# Design review: a minibinder against Amycolatopsis SsgA

The target was SsgA, a sporulation and cell division protein from Amycolatopsis. Its binding site combined the exposed edge of a β-sheet, an adjoining loop and a helix near the C-terminus. Nothing was tested in the laboratory: all structures and effects on binding were computed.

Target sequence: MSENIPAKHVAHSHDVVFARVVEGGEDVLLDVKLDYDTSDPFAIRACFLRDTPNEIDWLFSRELLVAGMIVPAGEGDVRISPTASDTATVQIDLKTPDGAATFTVAAEDLKSFLDCSEEIVPRGEETLWVDFDFELHRLVSG

Starting binder, 94 residues: SIFFAFLLEFEEVAKNEELRKDFIDFMIERIEKKIKETKDEEKRKILEEFLKEVKEAAKIKSPIEFFKKLFELAHKYGFKPSAFPAVLKKVINR

Co-folded model of the target and the binder:
């Protein structure tokens, strides 16, 4: 068990507007709750359709989001990239078994959230907050 | 519903078969050690089931499908997904 995993965790939440791209129509604006919690220090949680029956969580790698703000990043079900025609936004392409969705988000809003997360846990220091043996302990400790 | 977008951190593992083997071996070894240390039979059975599912996931040839399965197992068992990038950091820095 890692002797230095902190007992108390810190969380930060921010609502950010995403625009879902609709072919042949106007974008649909969504409030998405972004969460960073030191209990899962590599991850950013994005909660879509919060407080509805259709609520969906996506758990993004923080590094994926950071990289995607600069150059296209991701493979398979997720791609994050600067919007080619609009440098003020970032494009997020998501694929599920039910279909695909494309979103854009203001780069400044995403950056502001990621910067807040960096103040809590600088990138490269995530392993001070998580350990595989510690998670095995949690699994059986109930 | 929850979906996982962690593939960037695993690109190096996906491209390097020896690193993928080391990553898998590390997890299996730690789970086996925890099983030996766990005296409570019901808790041991939980770990043995987890180990079995990890070993089955390790047979998946596609790196992308392997990691998708691994994150699904994490969700099933309440295991924080960040533990996997943490293993990767340890294996790379060994």

In the starting complex, the binder's N-terminal strand paired with the target's sheet through backbone hydrogen bonds to Asp57, Leu59 and Ser61. Several binder helices gathered around Phe132, Leu136, Leu139 and Val140 of the target's C-terminal helix. Between these regions, the start of the binder's fifth helix met the target loop running from Asp40 to Phe42.

Each candidate was made from the incumbent, the best design up to that point, and was compared with it. All substitutions refer to the binder.

## The Asp40 loop and its flanking surfaces

Pro81Val gave a predicted improvement in affinity over the starting design. The proline, at the beginning of the binder's fifth helix, had rested against target Leu59, and valine kept that contact. Elsewhere, binder Ala5 gained a contact with target Trp58, and binder Lys80 with target Ser39. Exchanging the rigid ring for a small branched side chain may have let the neighbouring segments settle closer to the target. The candidate became the incumbent.

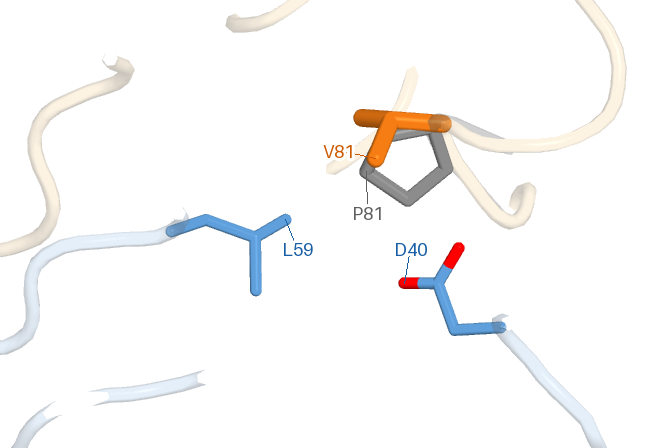
Pro81Val beside target Asp40 and Leu59, with the old side chain in gray, the new one in orange and target residues in blue. Each close-up shows one of several predicted models, with close polar atoms joined by dashes; the text counts only contacts that most of the models share.

Ser82Asp was predicted to render the binder far less potent at binding than the incumbent. Binder Ser82 had hydrogen-bonded to target Asp40 through both backbone and side chain, and also to the backbone of target Phe42, while nestling against Pro41 and Val130. Aspartate kept the packing and the bond to Phe42, but lost the bonds to Asp40 and placed a negative charge beside it. Replacing a hydrogen-bond donor with a repelling carboxylate probably explained the decline. The binder's N-terminal segment also lost some packing, and serine was retained.

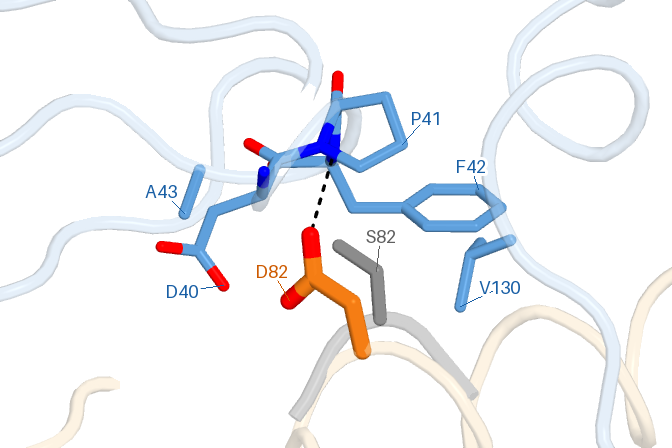
Ser82Asp among target Asp40, Pro41, Phe42, Ala43 and Val130.

As far as modelled binding went, Leu47Gly + Lys80Trp was severely detrimental. In the incumbent, Leu47 of the third helix touched target Val140. Binder Lys80, in the loop before the fifth helix, lay against target Ser39, Asp40, Glu135 and Arg138, with its backbone bonded to Glu135. The candidate could not be placed reliably on the target, so its new contacts were unknown. Glycine could have removed packing and weakened the helix, while tryptophan could have crowded the loop, but their effects could not be separated. Neither was kept.

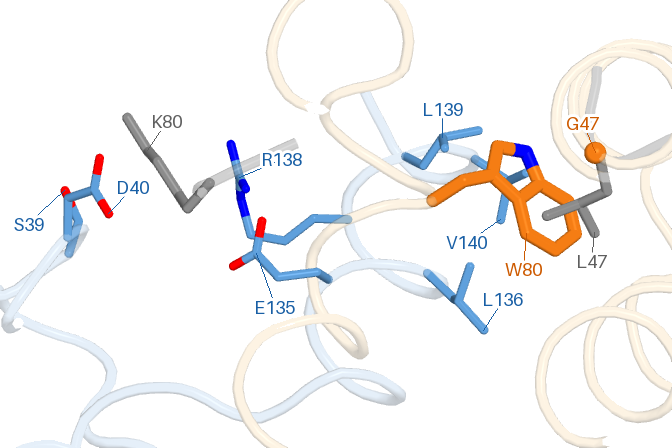
Leu47Gly + Lys80Trp overlaid on the incumbent's pose, near target Asp40, Glu135, Arg138 and Val140.

Put simply, Ser82Met was expected to make the binder stick much less tightly than the incumbent, and it was discarded. No dependable bound arrangement emerged. Methionine is uncharged, so repulsion from target Asp40 could not account for both results at this position. Both methionine and aspartate are larger than serine and lack its hydroxyl, which suggested that the target loop favored a small hydrogen-bond donor.

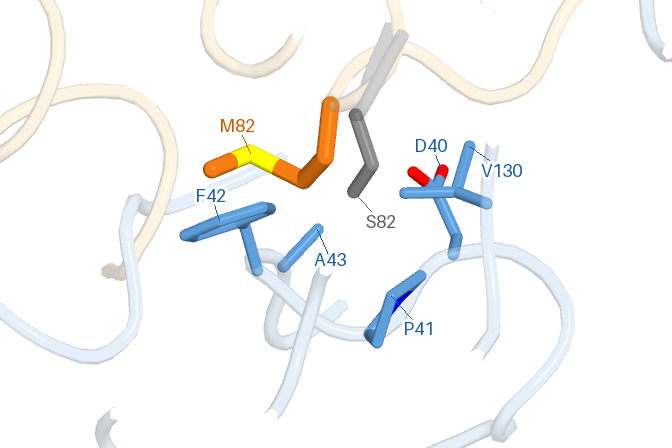
Ser82Met superimposed on the incumbent's pose, with target Asp40, Pro41, Phe42 and Val130.

## The sheet edge and the surfaces at Leu64 and Phe132

Relative to the incumbent, Leu8Arg + Phe84Asp made a far poorer predicted binder. Leu8, in the binder's first helix, had lain against target Glu63 and Leu64, and Phe84, in the fifth, against target Phe132. The candidate's position was too uncertain to show whether arginine reached Glu63. Putting a carboxylate in place of an aromatic ring at a hydrophobic contact was a plausible cause, although Phe84Asp was never tried alone. The pair was dropped.

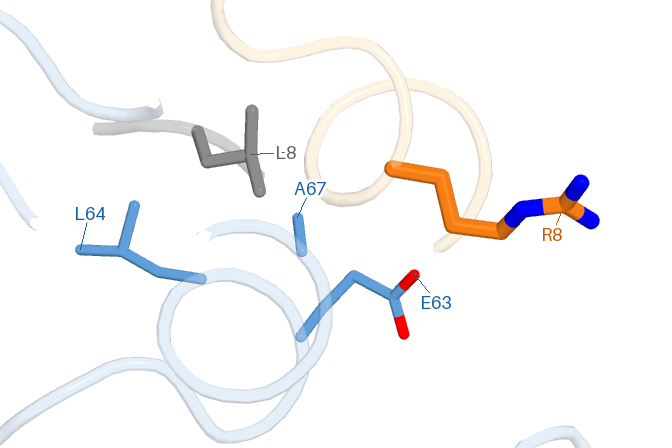
Leu8Arg overlaid on the incumbent's pose, beside target Glu63, Leu64 and Ala67.

For Ser1Glu, computed affinity showed no real departure from the incumbent. The binder's first residue formed a backbone hydrogen bond with target Asp57 both before and after the substitution. An interaction made by the main chain would presumably be indifferent to the side chain at the tip of the strand. Ser1 stayed.

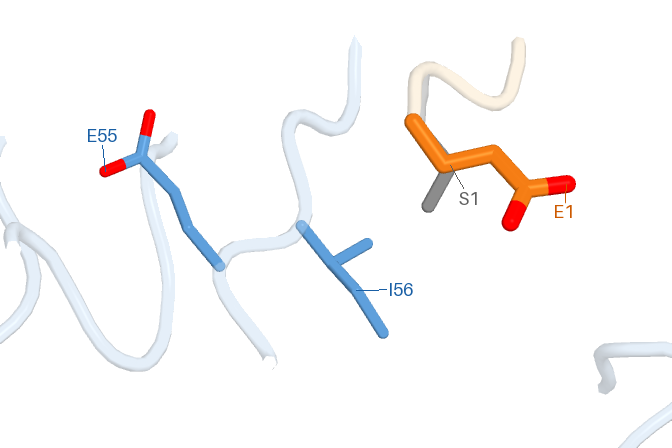
Ser1Glu near target Glu55 and Ile56.

Phe3Tyr + Val87Ala rendered the binder more potent at binding than the incumbent, according to the prediction. In the binder's strand, Tyr3 covered the same target residues as phenylalanine had (Ile56, Trp58, Thr96 and Pro97) and preserved the backbone bonds to Asp57 and Leu59. In the fifth helix, Ala87 still touched target Phe132.

The unchanged contacts did not explain the gain. A hydroxyl may have suited a partly exposed aromatic site, or alanine may have left more room for target Phe132, but neither substitution could be credited alone. Both were carried forward with Pro81Val as the new incumbent.

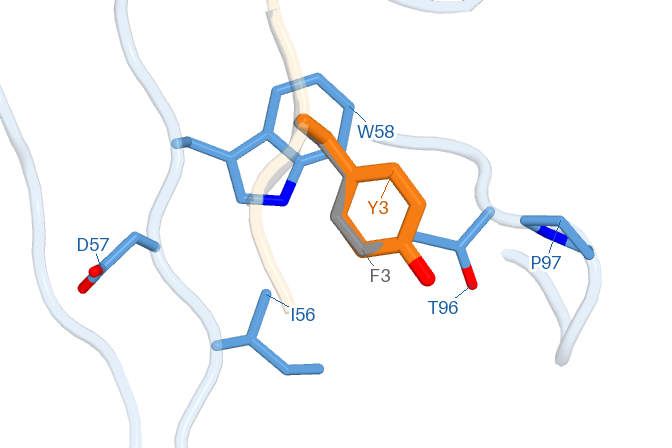
Phe3Tyr with target Ile56, Asp57, Trp58, Thr96 and Pro97.

For predicted binding, Leu8Gln + Glu9Asp was essentially neutral. In the binder's first helix, glutamine took over leucine's contacts with target Glu63 and Leu64. The shorter Asp9 kept the hydrogen bond to target Ser61, though it no longer packed against that residue. This part of the interface appeared to tolerate polar replacements that preserved its main contacts. The incumbent stood.

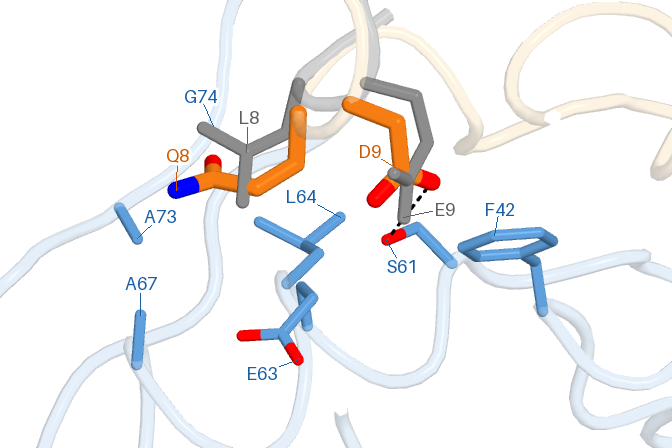
Leu8Gln + Glu9Asp near target Phe42, Ser61, Glu63 and Leu64.

## The C-terminal helix and the rim of the site

In plain terms, Ala86Leu made the modelled binder hold the target less tightly than the incumbent did. Ala86, in the fifth helix, had touched target Val130, and leucine extended to Thr127 and Asp131 as well. However, binder Ile31 and Ala87 lost contact with target Phe132, and binder Ile46 with target Leu139. The larger side chain may have wedged the binder away from the target helix, gaining local contacts at the expense of more useful hydrophobic ones. Alanine was retained.

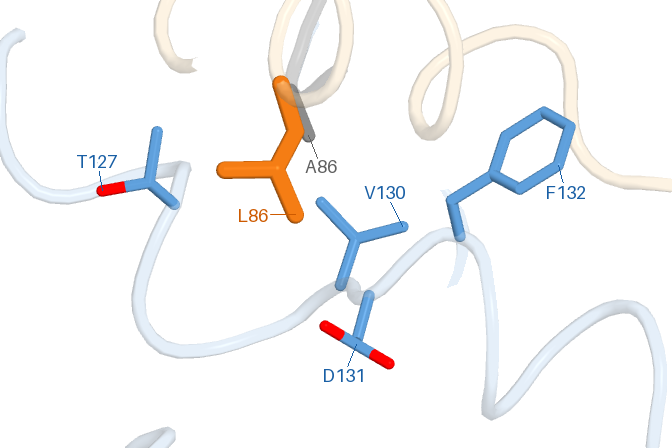
Ala86Leu beside target Thr127, Val130, Asp131 and Phe132.

Compared with the incumbent, Leu8Gln + Lys80Pro yielded a roughly equivalent predicted binder. Gln8 again lay against target Glu63 and Leu64. Pro80 still touched target Glu135, but lost the backbone hydrogen bond to it, consistent with proline's lack of an amide hydrogen, along with the contacts to target Ser39 and Asp40. Elsewhere, binder Lys90 gained a salt bridge with target Asp133, while binder Ile46 parted from target Leu139. These changes may have been minor or may have offset each other. The pair was not adopted.

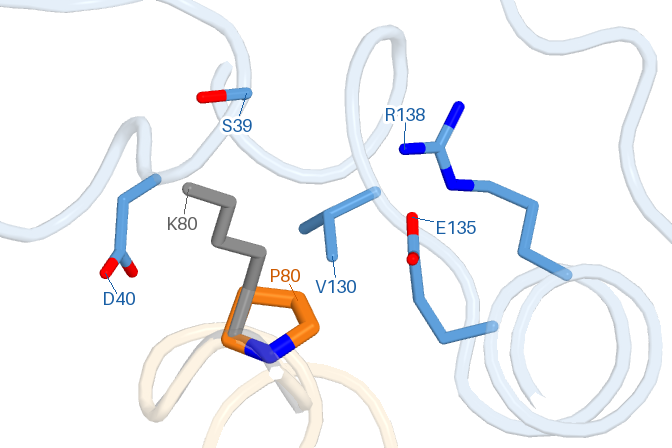
Lys80Pro with target Ser39, Asp40, Val130, Glu135 and Arg138.

Leu8Gln alone left computed affinity about level with the incumbent. The contacts with target Glu63 and Leu64 persisted, as they had in both pairs containing this substitution. Glutamine's methylene groups probably supplied enough packing for this partly polar surface, so a fully hydrophobic side chain seemed unnecessary. With no gain predicted, Leu8 remained.

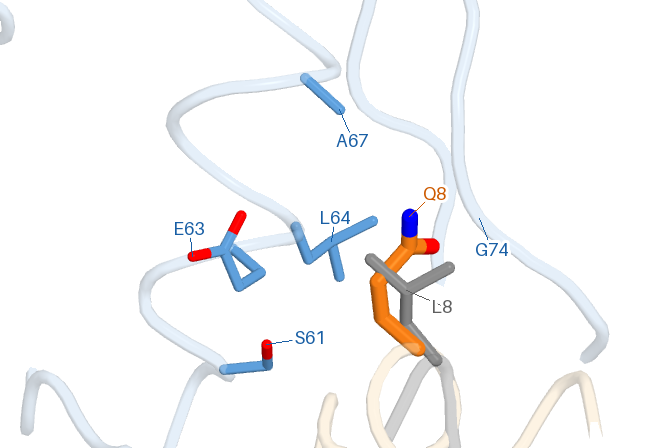
Leu8Gln near target Ser61, Glu63, Leu64 and Ala67.

Ile31Tyr + Ala87Tyr was predicted to leave the binder far less potent at binding than the incumbent. Ile31, in the binder's second helix, had contacted target Phe132 and Leu136, while Ala87 met Phe132 from the fifth helix. No trustworthy complex was obtained for the candidate. Large polar rings converging on the same phenylalanine could have overfilled the space around it, though either tyrosine might have been responsible. Both were rejected.

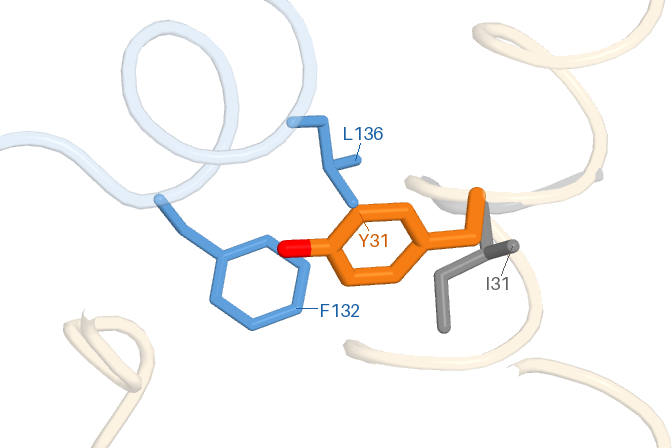
Ile31Tyr laid onto the incumbent's pose, next to target Phe132 and Leu136.

As far as predicted binding was concerned, Lys80Pro alone was about neutral. Proline touched target Asp40 and Glu135, but gave up the Ser39 contact and the backbone bond to Glu135. Binder Ile46 again lost target Leu139. This time no new salt bridge appeared, which suggested that the lost interactions had contributed little and needed no such compensation. The incumbent kept its lysine.

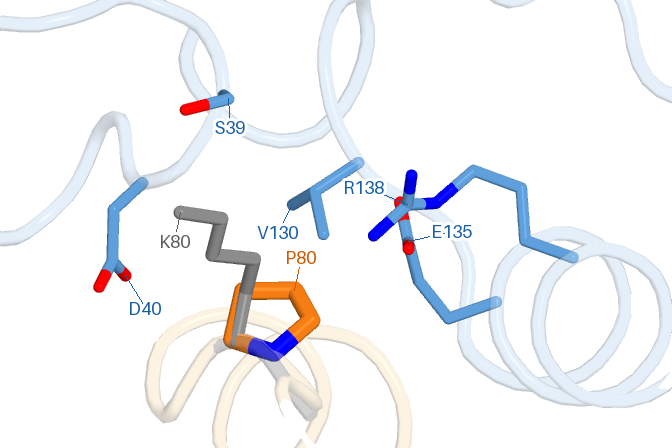
Lys80Pro as a single substitution, near target Ser39, Asp40, Glu135 and Arg138.

## The hydrophobic patches at Phe60 and Leu139

Simply stated, Ala5Gly + Phe79Tyr was expected to make the binder stick far less tightly than the incumbent. In the binder's strand, glycine preserved the backbone bonds to target Leu59 and Ser61, but lost alanine's packing against Trp58, Phe60 and Val78. In the loop before the fifth helix, Tyr79 kept the contacts with target Phe132, Glu135 and Leu136, reached Leu139 and formed a hydrogen bond to the Phe132 backbone. Binder Phe6 gained target Leu59, while binder Ile46 lost Leu139.

An emptied pocket and a more flexible strand offered a likely explanation. A cost of burying the tyrosine hydroxyl could not be excluded, however, and neither substitution was carried forward.

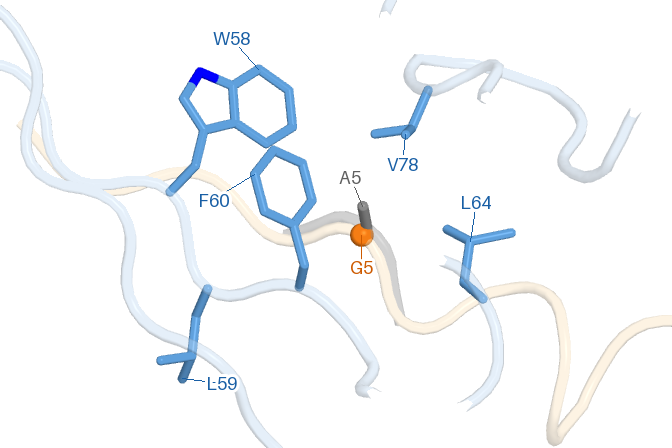
Ala5Gly among target Trp58, Leu59, Phe60, Leu64 and Val78.

Against the incumbent, Lys43Ile + Tyr77Asp produced a much poorer predicted binder. Lys43, in the binder's third helix, had leaned on target Val140, and Tyr77, in the fourth, on target Leu139. The candidate's binding mode remained unresolved. Aspartate would have swapped an aromatic cover for a charge beside the leucine, and β-branched isoleucine might have fitted less well than flexible lysine. The loss could not be assigned to either, and the incumbent was unchanged.

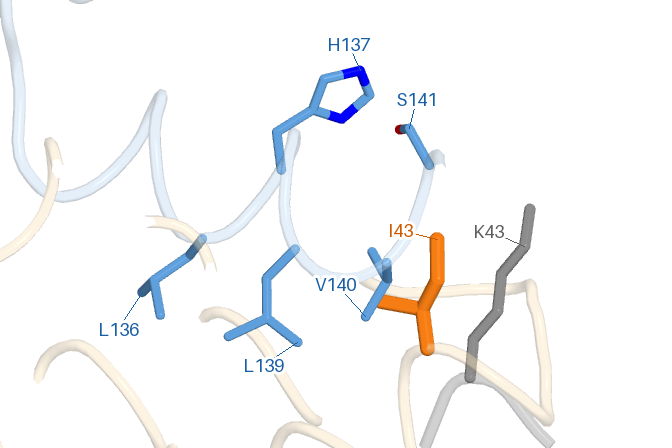
Lys43Ile superimposed on the incumbent's pose, near target Leu136, His137, Leu139 and Val140.

Ala5Ile brought a decline in predicted affinity from the incumbent. Isoleucine retained the contacts with target Trp58, Phe60 and Val78 and also pressed against Ser61, but the backbone hydrogen bond to Ser61 disappeared. Binder Tyr3, Glu9 and Lys80 lost their packing against target Pro97, Ser61 and Ser39, respectively. The extra bulk probably lifted the end of the strand. Together with the glycine-containing candidate, this was consistent with a pocket sized for a methyl group. Alanine stayed.

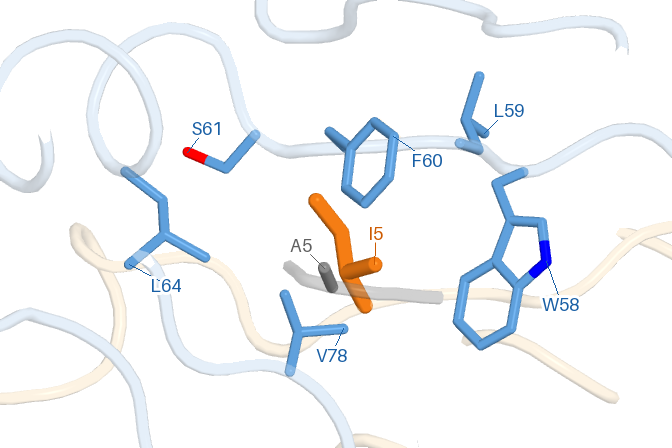
Ala5Ile with target Trp58, Leu59, Phe60, Ser61 and Val78.

## The interface as a whole

The best design overall carried Phe3Tyr + Pro81Val + Val87Ala and was predicted to bind better than the starting design, with a confidently modelled interface.

Final sequence: SIYFAFLLEFEEVAKNEELRKDFIDFMIERIEKKIKETKDEEKRKILEEFLKEVKEAAKIKSPIEFFKKLFELAHKYGFKVSAFPAALKKVINR

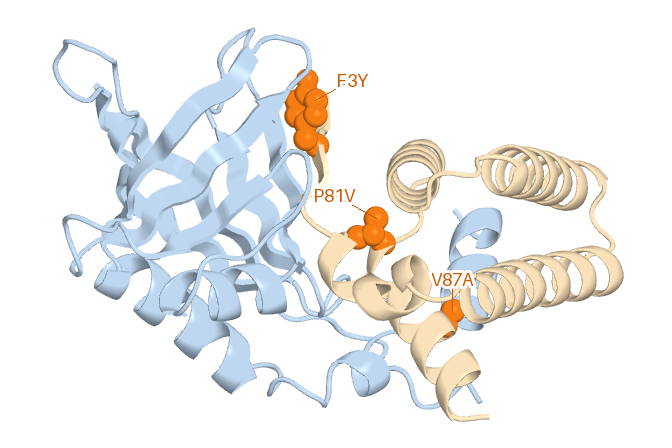
The whole final complex, with the target in pale blue, the binder in pale orange and the side chains of Phe3Tyr + Pro81Val + Val87Ala as orange spheres.

At the sheet edge, the predictions favored a binder strand paired with target Asp57, Leu59 and Ser61, with an aromatic residue at binder position 3 and alanine at position 5. At the Asp40 loop, they favored serine at binder position 82, probably for its small size and hydroxyl, preceded by valine rather than proline. Along the C-terminal helix, the best design covered target Phe132, Leu136, Leu139 and Val140 with hydrophobic or aromatic side chains, including those at binder positions 31, 47, 77, 79 and 84, and had alanines at 86 and 87. Apart from position 86, the evidence for that group came from paired substitutions, as it did for position 3.

Binder positions 1, 8, 9 and 80 accepted certain replacements with no clear predicted gain or loss. The predictions argued against an acidic or long side chain at position 82 and added bulk at 5 or 86. More tentatively, they argued against crowding target Phe132 and against replacing hydrophobic contacts with glycine or aspartate.